Scientist: Which surface of the target, chorismate pyruvate-lyase from Vibrio, does this minibinder cover?
The target sequence is MNFRVIDSAGVPQAMKDLGSLTQILRSASEDFLIQPLRVVSQSPIYTREVILCDGALPLVWAKSTLFSKHEKTVAAYCGLEGQSLGEQLLFSYQSVKRSPYQFIECSLPTIEYSKQCGLIQNQGRISRFTWQEHDSILVLIEVFYQQALKMIDTTQSLGD
The starting binder is GESRRAVRRFRRLLSDAIEALRELARSVAGRSPETARFLRREIRKLREIIRSLSPDNVEKMRRAFRDFLEAVLIQLLLEQQ

This is the structural model for those sequences.
Amino acid sequence: MNFRVIDSAGVPQAMKDLGSLTQILRSASEDFLIQPLRVVSQSPIYTREVILCDGALPLVWAKSTLFSKHEKTVAAYCGLEGQSLGEQLLFSYQSVKRSPYQFIECSLPTIEYSKQCGLIQNQGRISRFTWQEHDSILVLIEVFYQQALKMIDTTQSLGD
Amino acid sequence: GESRRAVRRFRRLLSDAIEALRELARSVAGRSPETARFLRREIRKLREIIRSLSPDNVEKMRRAFRDFLEAVLIQLLLEQQ
Repeated sequence: MNFRVIDSAGVPQAMKDLGSLTQILRSASEDFLIQPLRVVSQSPIYTREVILCDGALPLVWAKSTLFSKHEKTVAAYCGLEGQSLGEQLLFSYQSVKRSPYQFIECSLPTIEYSKQCGLIQNQGRISRFTWQEHDSILVLIEVFYQQALKMIDTTQSLGD
Repeated sequence: GESRRAVRRFRRLLSDAIEALRELARSVAGRSPETARFLRREIRKLREIIRSLSPDNVEKMRRAFRDFLEAVLIQLLLEQQ
């Protein structure tokens, strides 16, 4: 896999937003859906790959890997299915800390067929989450399709 | 006391992590021998941490483990399915 770390100056402001990406995209979409693509469990390491969509239109490809022996955290993660990782595990709890984003430009084979929808850039961000109360770590990559960036920009420009 | 309990808990955590990484390396070996080799190298580093654990250094070793684990998890994110 090829990827390149890029400077934050080289990415859209929409990708720097620390708020709930899921809420923004849901409110801007007509038929928002989170589709699980692959889930792998090898305790205490768990992987979940999803695509956020508006109907048939892909918005964000996301993949996370959790390391945890904390039963409640594991049960919540493995039970997500089509629910938002952020809303269910990350943003509602003050005991979870998120690292600053690391921005990337990458070419992922699982995204290649989506280029036929007019998406030409695979820019993404990586974040790391840690729990204060136990030895759990989650790393998350989010790769944005152009339509998602447009939706976020439109929502933010209306607040000017 | 508490220091010896902390060492025992951390040693158990490291052992569980090693076993999971070993299974993941086995499962990925056909698709990505390079990733499997990477995982096996990281397993060796974790075993060195286990061997050097003591009550005097457990917090230092937990930080080292966290740094290695984040790198391993990022590599697993980038792995092709």

Colleague: Its first and third helices lie across a face made largely of strands, where hydrophobic side chains sit among charged ones. The structures and outcomes here are computed estimates, and none has been measured. Each step changes the parent sequence, the best binder so far.

Scientist: What happens with A to L at position 20 and R to N at position 66?

Colleague: Binder A20 rests against target Q42 and I45, and R66 against target I137. The pair scores far below the parent sequence, with no reliable binding pose. Leucine may crowd a tight spot, though shortening R66 could also matter.

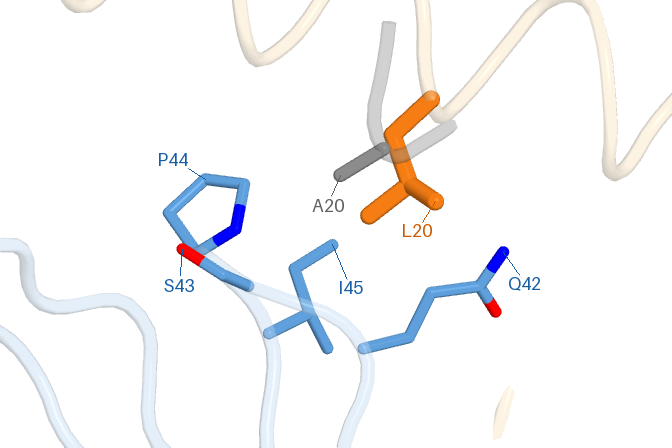
A to L at position 20 near target Q42 and I45, with the old side chain gray, the new one orange and target residues blue. Throughout, dashed lines are the polar contacts of just the one model drawn; the discussion ignores those that don't recur across predictions.

Scientist: And L to I at position 13 with L to F at position 77?

Colleague: L13 touches target F67, K69 and D135. L77 lies against target K63, S64, V139, L140 and I141, its backbone hydrogen-bonding to K63. Predicted affinity drops sharply. I13 loses K69, while F77 reaches target W61 but gives up S64, V139, L140 and the hydrogen bond. The ring may be too bulky to settle there.

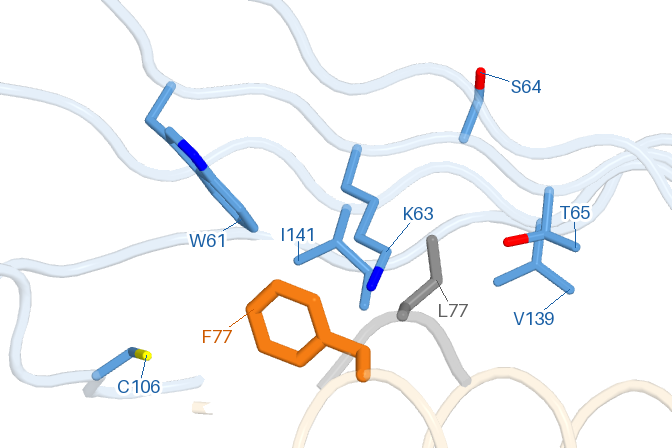
L to F at position 77, with target W61, K63, V139 and I141.

Scientist: Take R to N at position 12, R to H at 62, E to R at 70 and L to M at 76.

Colleague: Binder R62 and E70 form salt bridges with target D135 and R128 respectively, while R12 and L76 only graze the target. This scores far below the parent sequence and gives no dependable pose. Both charge pairs are probably disrupted, and R70 would face another positive charge.

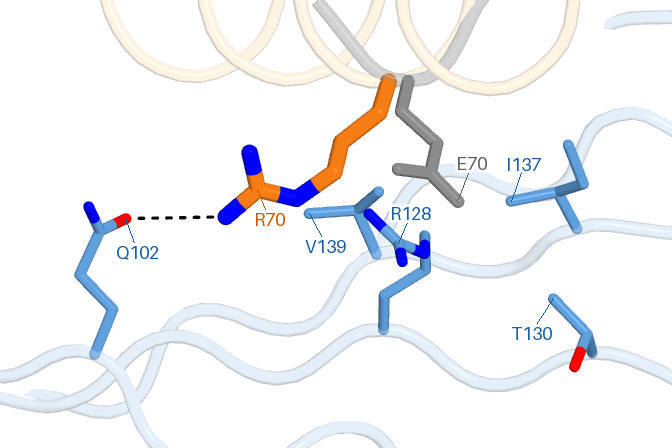
E to R at position 70, near target R128, T130 and I137.

Scientist: What about L to R at position 24, F to W at 65, L to E at 76 and L to S at 78?

Colleague: L24 covers target Q42 and I45, F65 meets target F67, L76 is peripheral, and L78 rests on target F3. A large reduction in affinity is expected. The binder shifts, and although W65 keeps F67, the other new side chains hardly reach the target. Lost hydrophobic packing is a plausible cause.

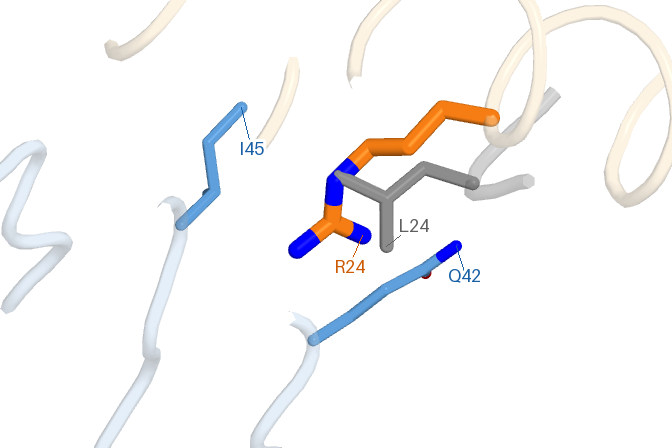
L to R at position 24, beside target Q42 and I45.

Scientist: L24 sits on target Q42 and I45, and L77 between target K63 and V139. Suppose we make L to H at position 24 and L to W at 77?

Colleague: That scores far below the parent sequence, and the pose is uncertain. Histidine may cover I45 poorly, or tryptophan may be too large for its site.

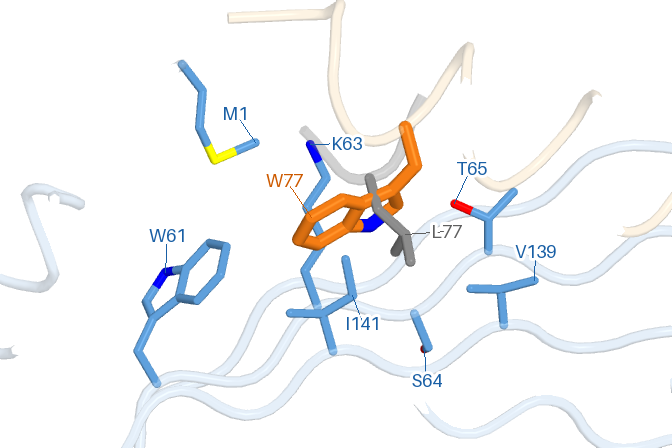
L to W at position 77, among target K63, T65, V139 and I141.

Scientist: How about L to F at position 21, E to R at 23, F to W at 65 and E to N at 70?

Colleague: The old residues touch target I45, Q42, F67 and R128, in that order. The set is expected to reduce affinity. Both new rings keep their partners, and R23 hydrogen-bonds to the backbone of target S43. Neutral N70 still touches R128 but cannot form the salt bridge, which may explain the loss.

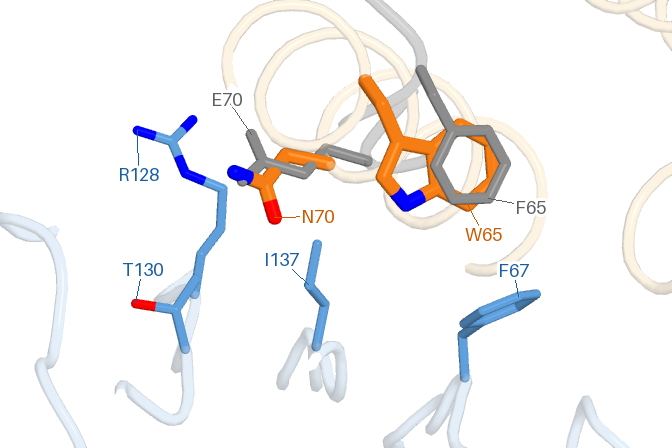
E to N at position 70 and F to W at 65, with target R128 and F67.

Scientist: Consider A to G at position 17, L to Y at 73, L to I at 77 and L to A at 78.

Colleague: A17 touches target F67, L73 covers target T65, I137 and V139, L77 adjoins target K63 and I141, and L78 meets target F3. The variant scores far below the parent sequence, with no trustworthy pose. Glycine could loosen the helix and tyrosine could crowd the sheet, but the effects cannot be separated.

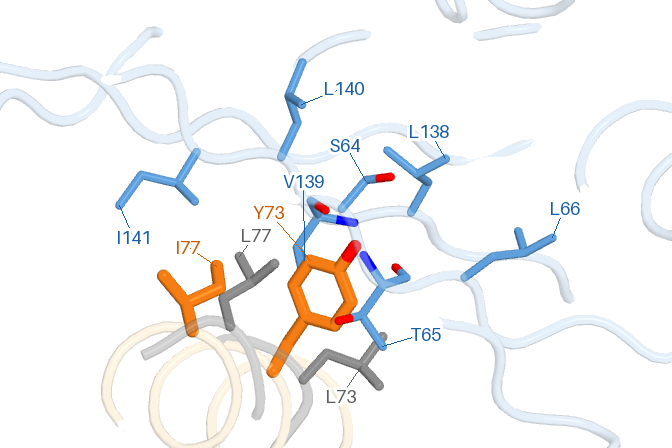
L to Y at position 73 and L to I at 77, overlaid on the earlier pose near target T65, V139 and I141.

Scientist: Those leucines both touch target V139. What of L to I at position 73 with L to H at 77?

Colleague: They are expected to reduce affinity. I73 loses target I137, and H77 hydrogen-bonds to target T65 but leaves V139. Binder L24 also loses its packing. The new polar contact apparently fails to make up for the lost hydrophobic ones.

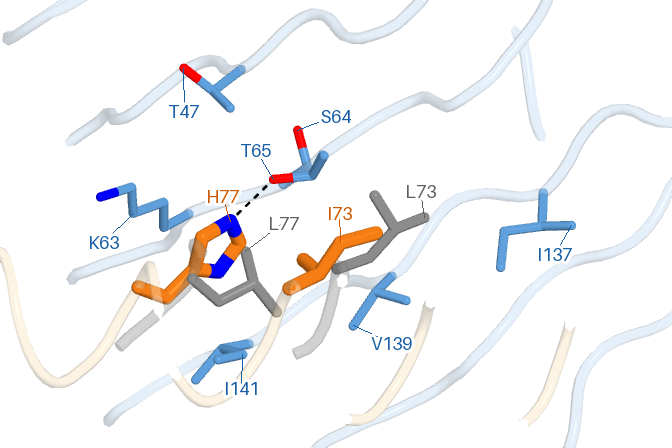
L to H at position 77 and L to I at 73, with target T65, I137 and V139.

Scientist: E23 touches target Q42, and Q81 touches target R38. What does E to R at position 23 do alongside Q to N at 81?

Colleague: It scores about level with the parent sequence, which stays. R23 adds a hydrogen bond to Q42, while N81 only brushes R38. Either both positions are tolerant or the effects cancel.

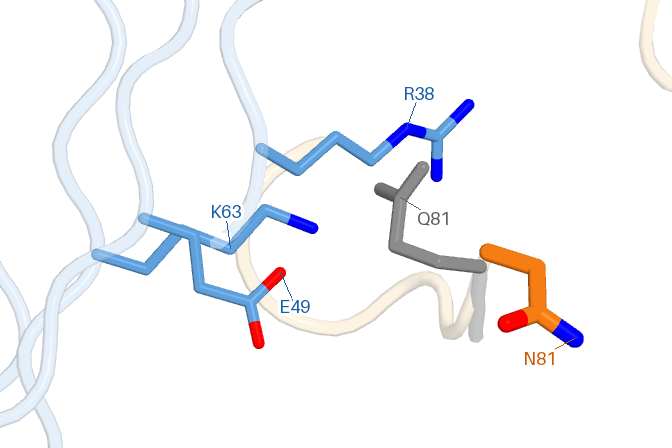
Q to N at position 81, near target R38, E49 and K63.

Scientist: And L to Q at position 13 with L to T at 24?

Colleague: L13 lies on target F67, K69 and D135, and L24 on target Q42 and I45. Expected affinity falls steeply, and no convincing pose emerges. Making both more polar probably weakens the first helix's grip.

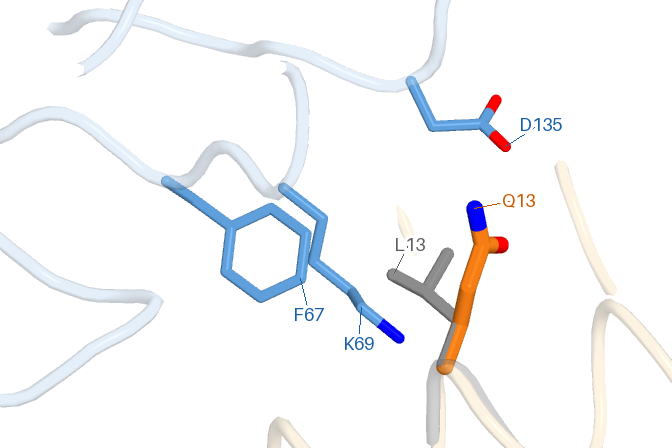
L to Q at position 13, overlaid on the earlier pose beside target F67, K69 and D135.

Scientist: What about L to I at position 69 and L to V at 77?

Colleague: L69 touches target F67 and I137, and L77 occupies the site by target K63, V139 and I141. This scores above the parent sequence, so both changes carry forward. I69 keeps only F67, V77 adds target T65, and binder L73 now reaches F67 too. Compact valine may let the helix seat better, though position 69 could share the credit.

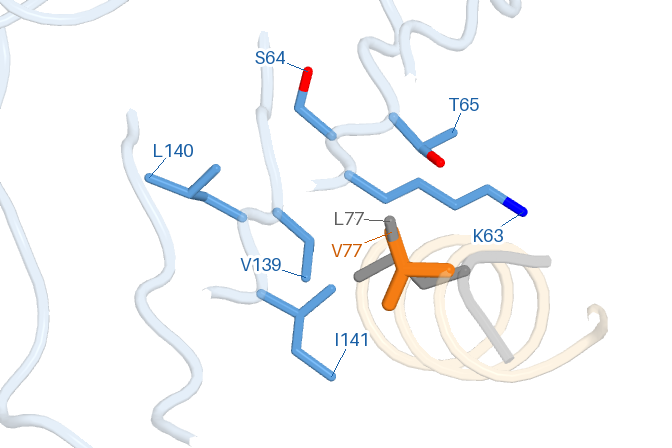
L to V at position 77, among target K63, T65, V139 and I141.

Scientist: From there, how does L to A at position 13 fare with E to R at 23?

Colleague: L13 now touches target F67 and K69, and E23 still meets target Q42. The variant scores far below the parent sequence. A13 loses F67 and scarcely reaches K69, while R23 hydrogen-bonds to Q42 and the backbone of target S43. Since R23 appears in an earlier neutral step, the shortened leucine is the likelier cause.

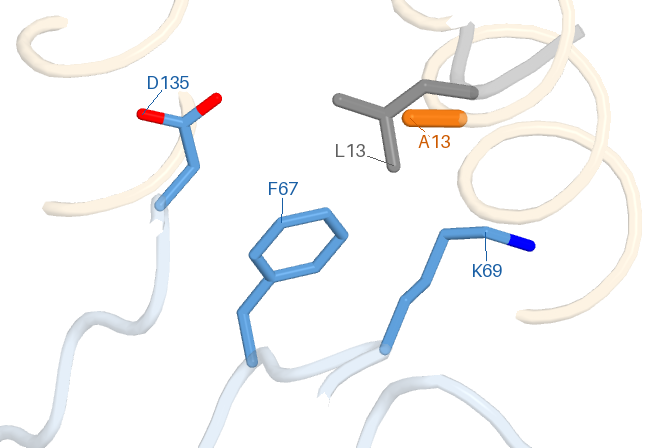
L to A at position 13, near target F67 and K69.

Scientist: Take I to Y at position 69, E to W at 70, V to Q at 77 and L to R at 78.

Colleague: I69 meets target F67, E70 pairs with target R128, V77 nestles by target V139 and I141, and L78 touches target M1 and F3. These changes are expected to reduce affinity greatly. Y69 and W70 spread onto target I137, Q77 hydrogen-bonds to target T65, and R78 bonds to the backbone of M1 and F3. Losing the salt bridge and the packing of position 77 on V139 may outweigh all that.

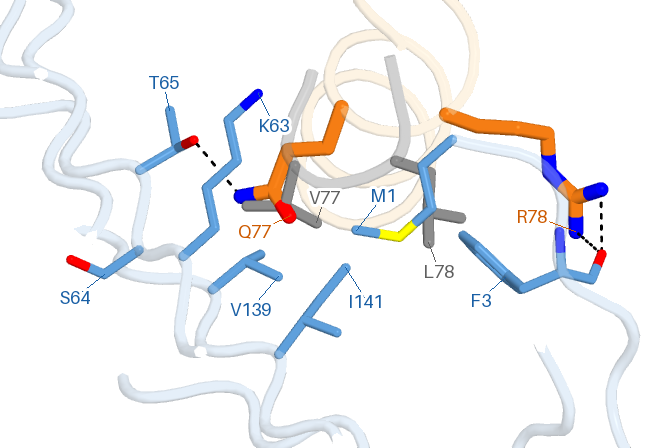
V to Q at position 77 and L to R at 78, with target M1, F3, T65 and V139.

Scientist: L24 covers target Q42 and I45, while R31 sits near the similarly charged target R38. What of L to K at position 24 and R to A at 31?

Colleague: The pair scores below the parent sequence. A31 removes the likely repulsion, but K24 leaves I45 and just grazes Q42, which probably costs more.

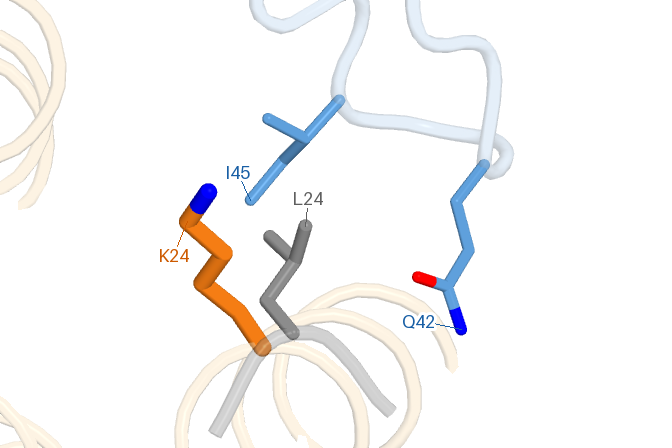
L to K at position 24, beside target Q42 and I45.

Scientist: How about R to E at position 22, E to Q at 42, I to E at 74 and Q to S at 81?

Colleague: Binder R22 and E42 have no lasting target contact. I74 touches target R128 and V139, and Q81 target M1 and P109. The set is expected to enhance affinity and becomes the parent sequence. Positions 22 and 42 stay clear of the target. E74 joins E70 in pairing with R128, and S81 touches target R38 and hydrogen-bonds to target E49. These polar matches plausibly help, though neither is isolated.

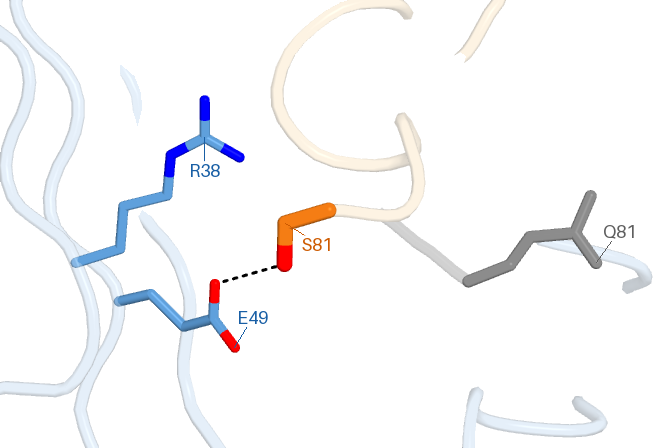
Q to S at position 81, with the old binder overlaid on the new pose near target R38 and E49.

Scientist: Binder S3 and R4 make no consistent target contact. What about S to R at position 3 and R to E at 4?

Colleague: Predicted affinity is essentially unchanged, and the parent sequence stays. Neither new residue engages the target, which probably explains it.

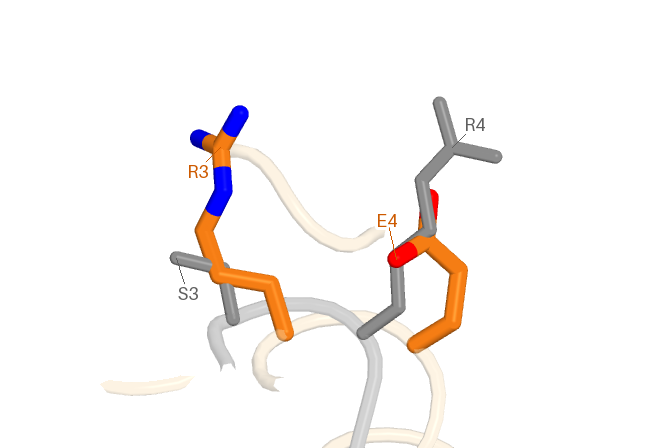
S to R at position 3 and R to E at 4, with no target residue close enough to draw.

Scientist: And D to E at position 16, L to E at 24, R to Q at 31 and L to F at 78?

Colleague: D16 touches target P44 and pairs with target K69. L24 covers target Q42 and I45, R31 is near target R38, and L78 meets target F3. This scores below the parent sequence. E16 keeps the salt bridge, Q31 has no steady partner, and F78 extends to target I104, I126 and I141. But E24 and binder L21 both lose I45, so uncovering that residue may again be the trouble.

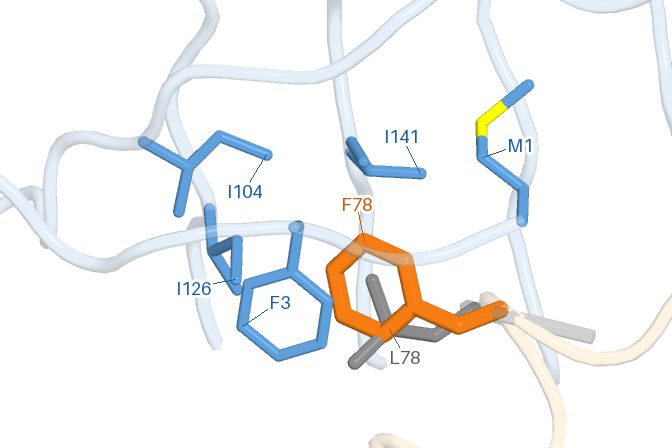
L to F at position 78, with target F3, I104, I126 and I141.

Scientist: What happens with E to N at position 23, E to T at 74, L to I at 78 and S to E at 81?

Colleague: The old residues meet target Q42, R128, F3, and R38 with E49, respectively. The variant scores on a par with the parent sequence and is not kept. N23 hydrogen-bonds to Q42 and I78 retains F3. T74 gives up its salt bridge while E81 forms one with R38, so gains and losses may balance.

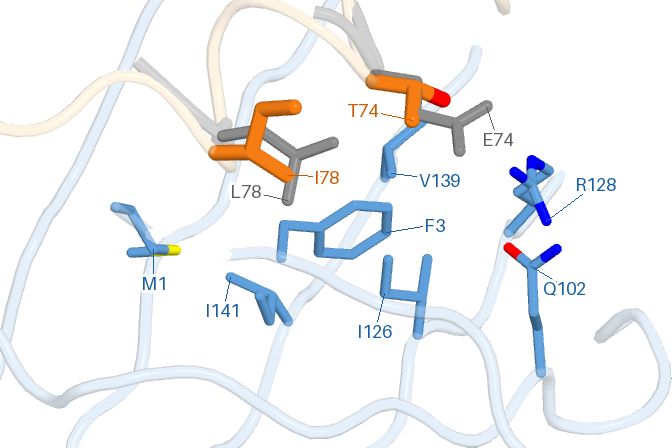
L to I at position 78 and E to T at 74, near target F3, R128 and V139.

Scientist: Which design comes out best overall?

Colleague: The one carrying E22, Q42, I69, E74, V77 and S81. It scores far above the starting binder, with a confidently predicted interface.
Its sequence is GESRRAVRRFRRLLSDAIEALEELARSVAGRSPETARFLRRQIRKLREIIRSLSPDNVEKMRRAFRDFIEAVLEQLVLEQS

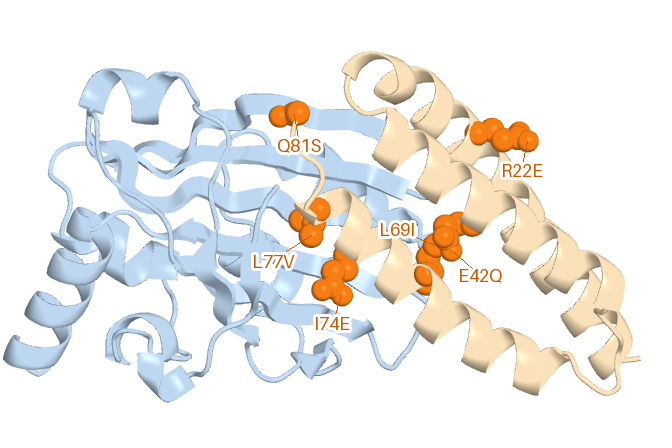
The final complex, with the target pale blue, the binder pale orange and side chains that differ from the start as orange spheres.

Scientist: So what does this target want from a binder?

Colleague: The predictions favor close hydrophobic packing bordered by matched charges. On the first helix, that means leucine at 13 against target F67, and alanine at 20 with leucines at 21 and 24 over target I45. On the third, F65, I69 and L73 gather on target F67, compact V77 fits by target V139 and I141, and leucine or isoleucine at 78 covers target F3.

Around that core, they favor an acid at 16 for target K69, arginines at 62 and 66 for target D135, and an acid at 70 for target R128. A second acid at 74 fits but seems replaceable, and positions 23 and 81 accept several polar side chains. Avoid shortening L13, putting polar or charged residues at 24, placing rings at 77 or removing the charge at 70. Those lessons all come from combined changes, so each remains an inference.